# Nanobody variants against acyl carrier protein

Target, acyl carrier protein: MSTIEERVKKIIVEQLGVKEDEVVNSASFVDDLGADSLDTVELVMALEEEFDTEIPDEEAEKITTVQAAIDYIEAANK

Starting nanobody, numbered sequentially along the chain: ELQLVESGGGLVQAGGSLTVSCAASGSTSGINAMGWSRQAPGKERELVAEIMISGIIMYADTVKGRFTISRDNAKNTLYLQMNSLKPEDTAMYYCAAELSLGGTGSLKEYWGQGTQVTVSG

The predicted pose of the binder on its target:
Amino acid sequence: MSTIEERVKKIIVEQLGVKEDEVVNSASFVDDLGADSLDTVELVMALEEEFDTEIPDEEAEKITTVQAAIDYIEAANK
Amino acid sequence: ELQLVESGGGLVQAGGSLTVSCAASGSTSGINAMGWSRQAPGKERELVAEIMISGIIMYADTVKGRFTISRDNAKNTLYLQMNSLKPEDTAMYYCAAELSLGGTGSLKEYWGQGTQVTVSG
């Protein structure tokens, strides 16, 4: 099976309509990838669905970069 | 418990085509992702193709353009259509599935016993 990082990045590409090479681990969804507030909500929902987990609003607010999303999902899947 | 049974393997001439299938049974309602991996003699198991629950598909570079993964959710069956087969594709092909354990964030991998694909030159 693919890694959590690979799956998270594919979801970001699909949800934000960006190129794979733009989805670097340090990239900010808003500042670097052009997401608005609706995009970020939809991205969190897509992550919850893919990994069958719930992301509390407090934690979702901290998920502002590609790396933050990877870190949360990896921690949740331990 | 989830069970995976592969079928459709066999001997095929180089340049030929073959479809392998994986039937899922048992606790199928929590399946997140499914995929195919292969292991050739003396090599490590490698990912061939994967379908995520969202429908996003991933392929190994070595099979892009030749292999097509698909999933029939009504039948809980995963397919791998293999075209333009090469002797290097000779391997045991394993079905894998990821099962969610009820929203705990824990995902469990299940593997089938494999189906042999042999490509002769």

All structures and binding outcomes here are computed predictions, and none has been measured.

## Step 1: I56D + A96R

The predicted outcome of I56D + A96R is a large loss of binding. The binder's I56, in CDR2, lies against target K10, I11 and E14, and its A96, in CDR3, against target M1. Both swaps put charge where a nonpolar side chain sat, but the variant has no reliable pose to show which matters. The starting design remains the baseline.

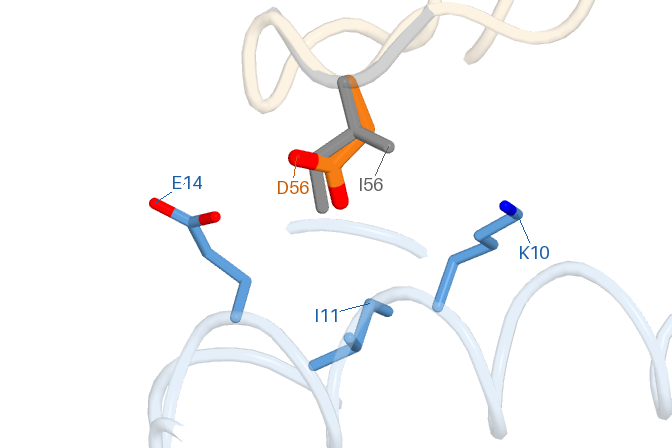
I56D laid onto the earlier pose by target K10, I11 and E14, with the old side chain gray, the new one orange and target residues blue. Only one of the repeated predictions is pictured each time, with dashes for its possible hydrogen bonds; the text goes by what most predictions agree on, which may be fewer bonds.

## Step 2: G35A + G102F

What G35A + G102F produces is essentially unaltered predicted binding. In CDR1, the added methyl of A35 settles against target M1, which glycine only grazed. In CDR3, G102 brushes target D52, while F102 finds no lasting partner for its ring. Neither swap is kept.

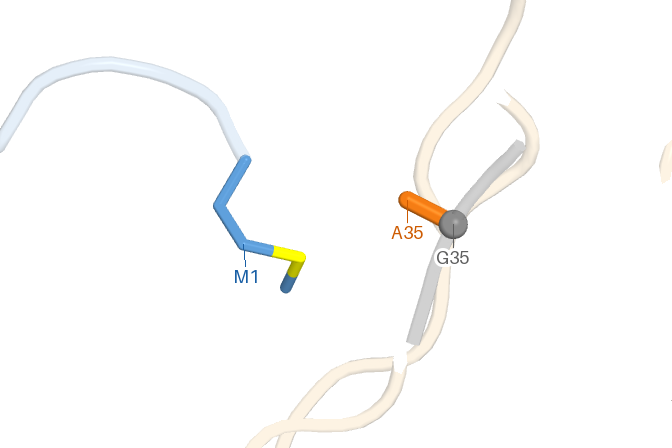
G35A beside target M1.

## Step 3: E50L + M58T

With E50L + M58T, predicted binding worsens. In CDR2, the binder's E50 rests on target M1 and S2 and hydrogen bonds to both the side chain and backbone of that serine. The binder's M58 meets target S2 and K10. Leucine cannot make those bonds and threonine has less reach, so either could be responsible. The variant's pose is uncertain, and the baseline stands.

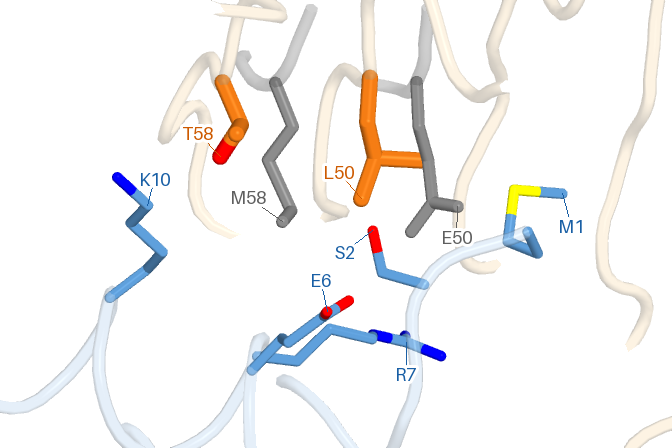
E50L + M58T with target M1, S2, E6, R7 and K10.

## Step 4: N32L + S106K

The change is N32L + S106K, and the modelled hold on the target is far tighter. In CDR1, N32 hydrogen bonds to the backbone of target E50, whereas L32 lies against target F51 and D52, pairing a nonpolar side chain with an aromatic one. Binder position 106 only skims target N77 and K78 before and after. The binder's M52 also trades target I11 for K10. The contacts do not settle which swap matters, and both enter the baseline.

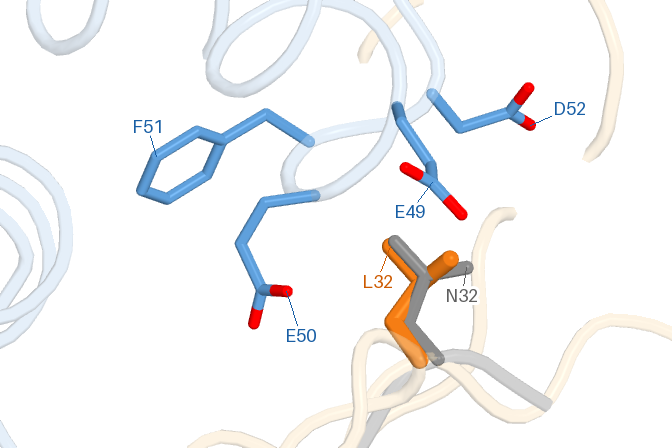
N32L beside target E49, E50, F51 and D52.

## Step 5: E98F + S100R

The computed outcome of E98F + S100R is a loss of binding. In CDR3, E98 forms a salt bridge with target R7, which F98 replaces with packing against target R7 and F51. S100 touches and hydrogen bonds to target D52, while R100 bonds to the backbone of target F51 and D52. The arginine gains no salt bridge despite the nearby acid, and the pair is dropped.

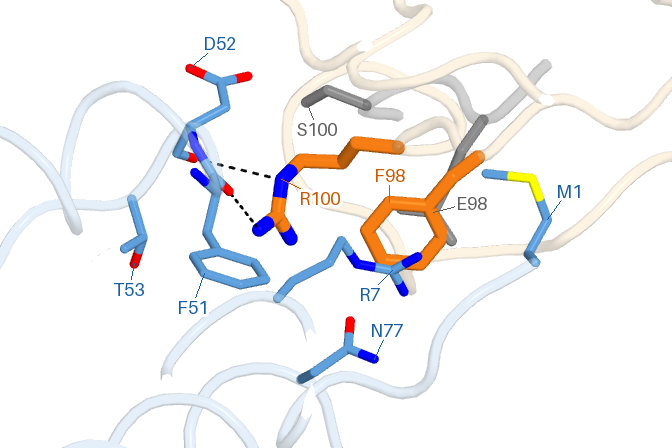
E98F + S100R with target R7, F51, D52 and their neighbours.

## Step 6: A33L + S54I + L107F

What A33L + S54I + L107F produces is tighter predicted binding. In CDR1, A33 hardly reaches target M1, but L33 contacts both M1 and R7. In CDR2, I54 exchanges the serine's hydrogen bond to target E50 for packing against target I11, E49 and E50. F107 meets target N77, as leucine did.

Nearby, the binder's M52 regains target I11, while its L47 leaves target S2 and its E50 loses a salt bridge to target R7. Added nonpolar contact plausibly outweighs the losses. All three swaps join the baseline.

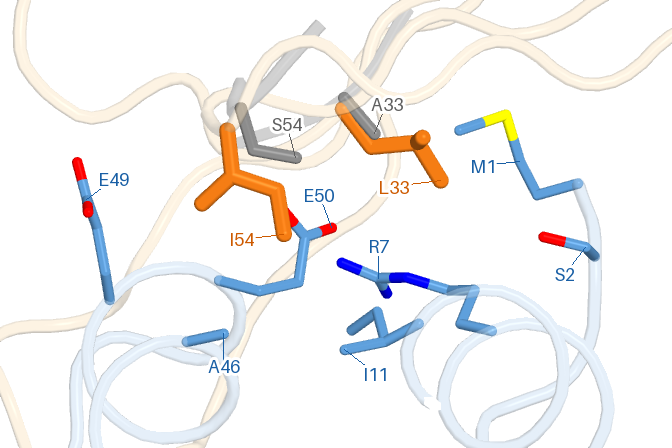
A33L and S54I with target M1, R7, I11, E49 and E50.

## Step 7: I53Y + I56N

With I53Y + I56N, modelled binding worsens. Y53 keeps the binder's backbone hydrogen bond to target E50 and adds contact with target E49. N56 retains target E14 but loses K10 and I11. Reduced packing on that helix may be the cost, though the swaps are not separated. Neither is kept.

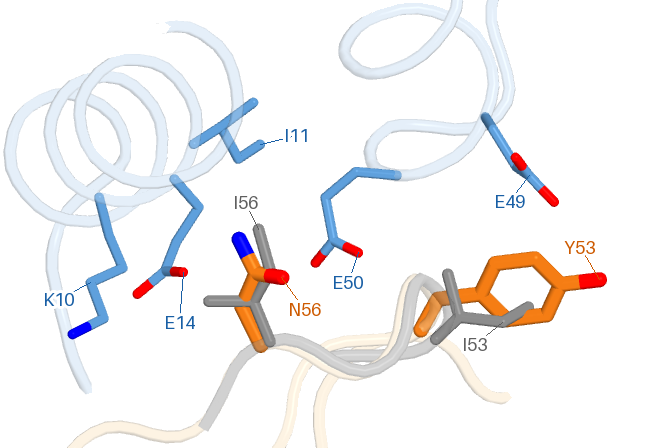
I53Y + I56N with target K10, I11, E14, E49 and E50.

## Step 8: E50P + G103S

The change is E50P + G103S, and the predicted hold is far looser. Proline at binder position 50 gives up the glutamate's contacts with target M1 and S2, including both hydrogen bonds. In CDR3, S103 loses the backbone hydrogen bond that glycine made to target D52. Both swaps restrict the backbone, which may add to the damage. The baseline is unchanged.

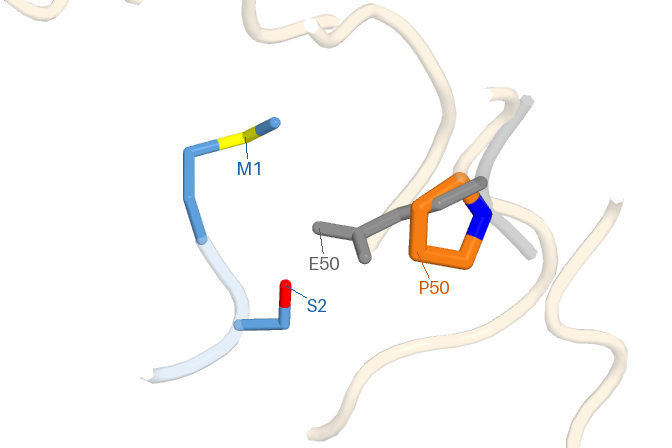
E50P beside target M1 and S2.

## Step 9: L33S + I56D + E98Y

The predicted outcome of L33S + I56D + E98Y is little change in binding. S33 largely withdraws from target M1 and R7, and D56 keeps only target E14, a like charge. Y98 loses the salt bridge to target R7, but lies against target M1 and R7 and hydrogen bonds to the backbone of target S2.

The binder's L32 also loses its packing, while its I57 gains a backbone hydrogen bond to target K10. Gains may offset losses, and nothing is carried forward. Since I56D is tolerated here, A96R becomes the likelier culprit in step 1.

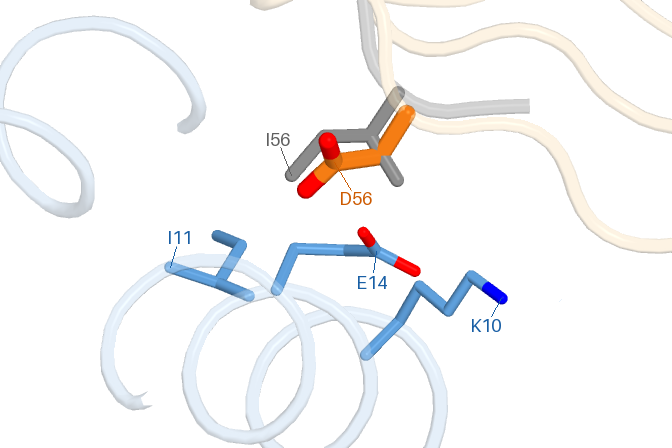
I56D beside target K10, I11 and E14.

## Step 10: A96F + S100N

What A96F + S100N produces is much weaker computed binding. F96 still touches target M1, and N100 still hydrogen bonds to target D52, though without the serine's packing. The binder's E50, however, loses its packing against target M1 and S2, and its L32 leaves target F51. The large ring may crowd the target's N-terminus. Both swaps are dropped.

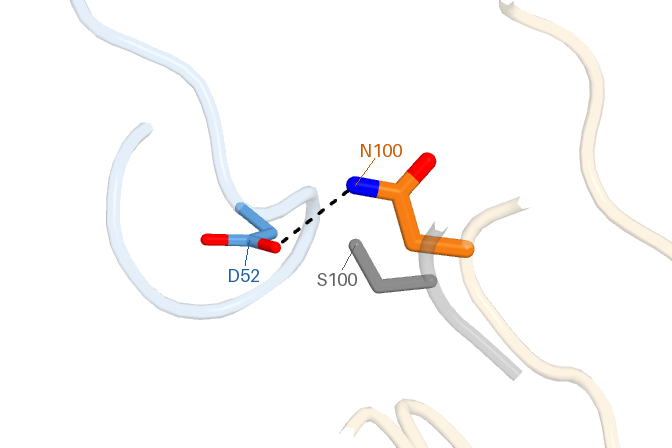
S100N beside target D52.

## Step 11: L32N + T104S

With L32N + T104S, predicted binding holds. N32 returns to the backbone hydrogen bond with target E50 in place of packing against target F51 and D52. Binder position 104 stays marginal, and the binder's G105 and F107 lose target N77. This cautions against crediting leucine alone for step 4, whose size the contacts leave unexplained. The baseline keeps L32 and T104.

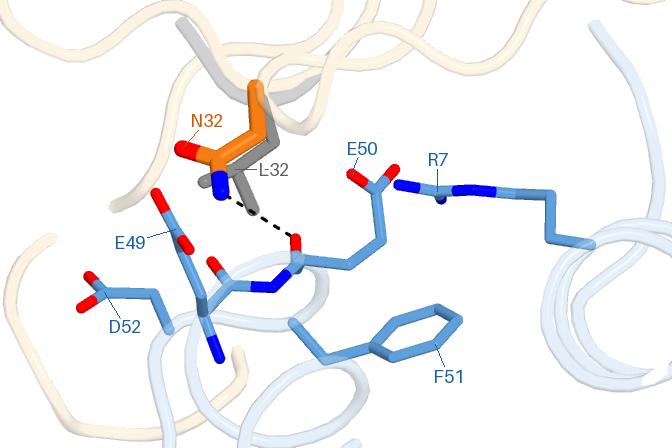
L32N with target R7, E49, E50, F51 and D52.

## Step 12: L33N + A97Y + E98W

The change is L33N + A97Y + E98W, and the expected hold is far looser. In the baseline, L33 contacts target M1 and R7, A97 grazes target M1, and E98 pairs with target R7. Two adjacent large aromatics may overfill this region, but there is no dependable pose to confirm it. None of the swaps is kept.

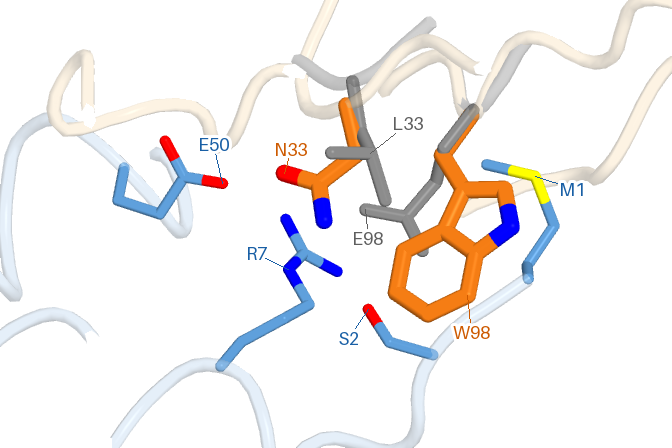
L33N and E98W laid onto the earlier pose by target M1, S2, R7 and E50.

## Step 13: M52K + I53R

The modelled outcome of M52K + I53R is a large loss of binding. The binder's M52 sits among target R7, K10, I11 and E50, and its I53 also rests on target E50. Lysine at 52 would bring a positive charge near two basic residues, where uncharged methionine probably fits better. The variant cannot be placed reliably, and the baseline stands.

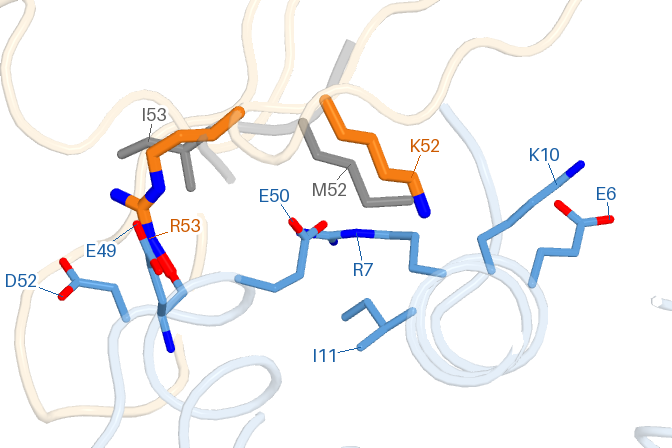
M52K + I53R with target R7, K10, I11, E49 and E50.

## Step 14: M52N + A96L

What M52N + A96L produces is much weaker predicted binding. Asparagine is probably too short and polar to span two target helices as M52 does, and leucine adds bulk where A96 meets target M1. With no trustworthy pose, either could be responsible. Both are dropped.

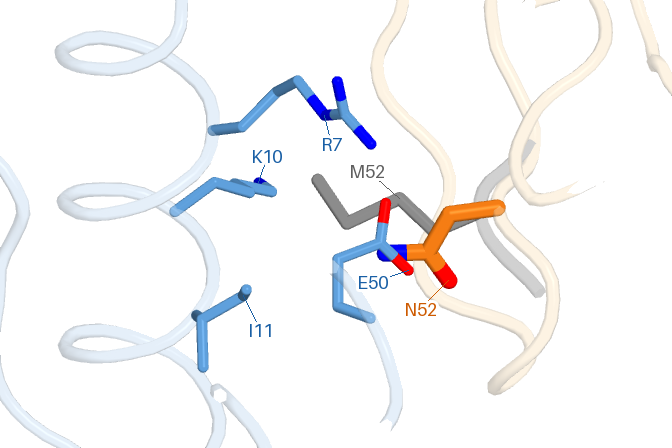
M52N laid onto the earlier pose by target R7, K10, I11 and E50.

## Step 15: L32V + A96I

With L32V + A96I, computed binding worsens. The shorter V32 loses leucine's packing against target F51 and D52, and only brushes target R7, E50 and D52. I96 contacts target M1, as alanine already did, and the binder's G105 loses its backbone hydrogen bond to target N77. The baseline is unchanged.

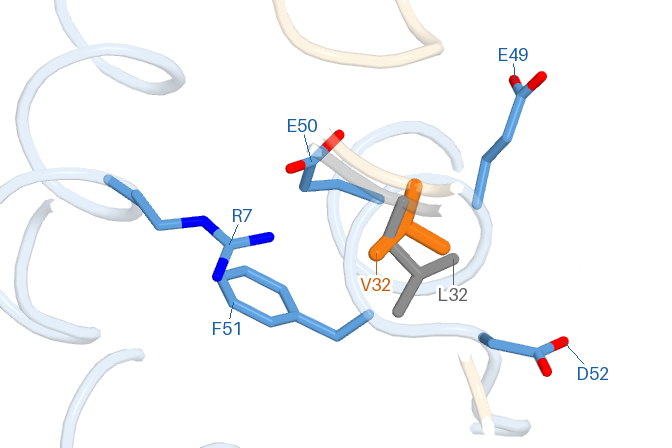
L32V with target R7, E49, E50, F51 and D52.

## Step 16: L32V + G105K

The change is L32V + G105K, and the predicted hold is looser. V32 again falls short of target F51, while K105 gives up glycine's backbone hydrogen bond to target N77. Valine offers neither leucine's reach nor asparagine's hydrogen bond, which could explain both L32V results, but so could the bond to target N77 that both variants lose. Neither swap is kept.

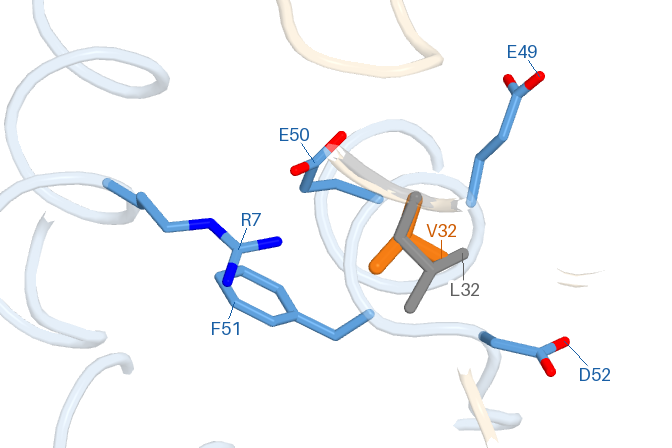
L32V beside target R7, E49, E50, F51 and D52.

## Step 17: L33F + I53K

The expected outcome of L33F + I53K is about the same binding. F33 covers target M1 and R7 as leucine did. K53 keeps the backbone hydrogen bond to target E50, but loses isoleucine's packing and forms no salt bridge. The binder's I54 gains a backbone hydrogen bond to target E50, while its L32 leaves target F51. The baseline stands.

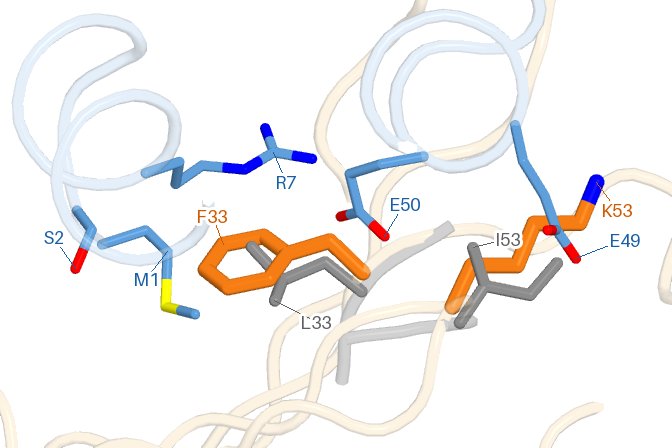
L33F + I53K with target M1, S2, R7, E49 and E50.

## Step 18: I53K + F107M

What I53K + F107M produces is tighter predicted binding. Here K53 forms a salt bridge with target E49 and keeps its backbone bond to target E50. The flexible M107 reaches target F51 as well as N77. The binder's I54 again bonds to target E50, while its G105 loses the bond to target N77. Because I53K brought no net gain alongside L33F, the benefit may come from methionine or from the pairing. Both swaps are kept.

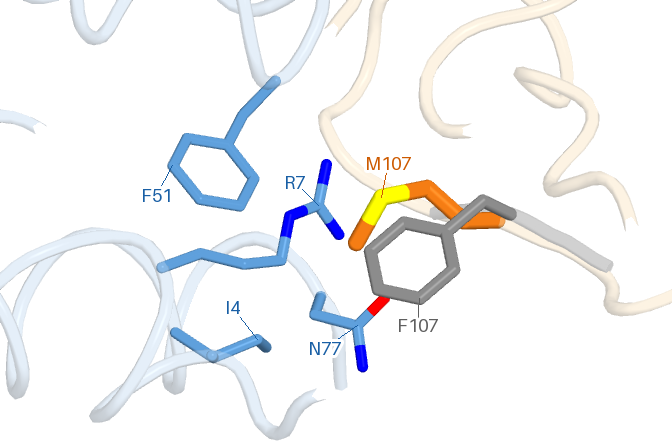
F107M with target I4, R7, F51 and N77.

## N32L + A33L + I53K + S54I + S106K + L107M

The step 18 design is the best of the series, with a confidently modelled interface and far better predicted binding than the start.

Its sequence: ELQLVESGGGLVQAGGSLTVSCAASGSTSGILLMGWSRQAPGKERELVAEIMKIGIIMYADTVKGRFTISRDNAKNTLYLQMNSLKPEDTAMYYCAAELSLGGTGKMKEYWGQGTQVTVSG

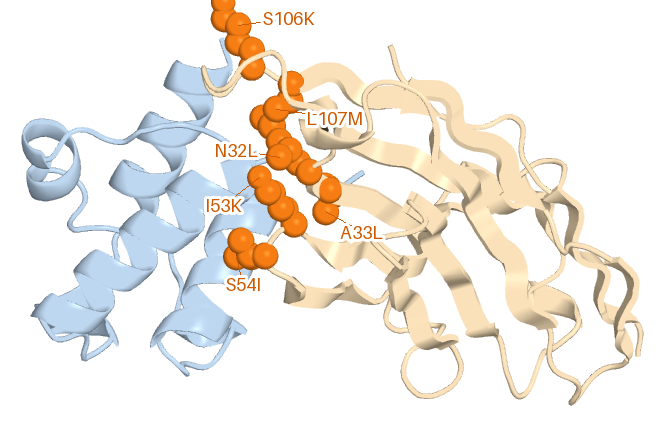
The whole final complex, with the target pale blue, the binder pale orange and side chains that differ from the start as orange spheres.

## What this target wants from a binder

The predictions favor nonpolar CDR2 side chains against the target's helices: binder M52, I54, I56 and M58 together cover target R7, K10, I11, E14, E49 and E50. They also favor binder L32 and M107 at target F51, although asparagine appears tolerated at 32. At target M1, they favor a small A96 alongside the binder's L33, a position that appears more permissive.

The favored polar contacts are binder E50 with target S2, K53 with target E49, S100 with target D52, and E98 with target R7, where tyrosine may be an alternative. The binder's backbone adds hydrogen bonds from positions 53 and 54 to target E50, and from G103 and G105 to target D52.

Every step combines swaps, so single-position advice is inference. With that limit, the predictions argue against enlarging the binder's A96, replacing its E50, making its M52 polar or charged, putting valine at 32, or giving up the glycines at 103 and 105.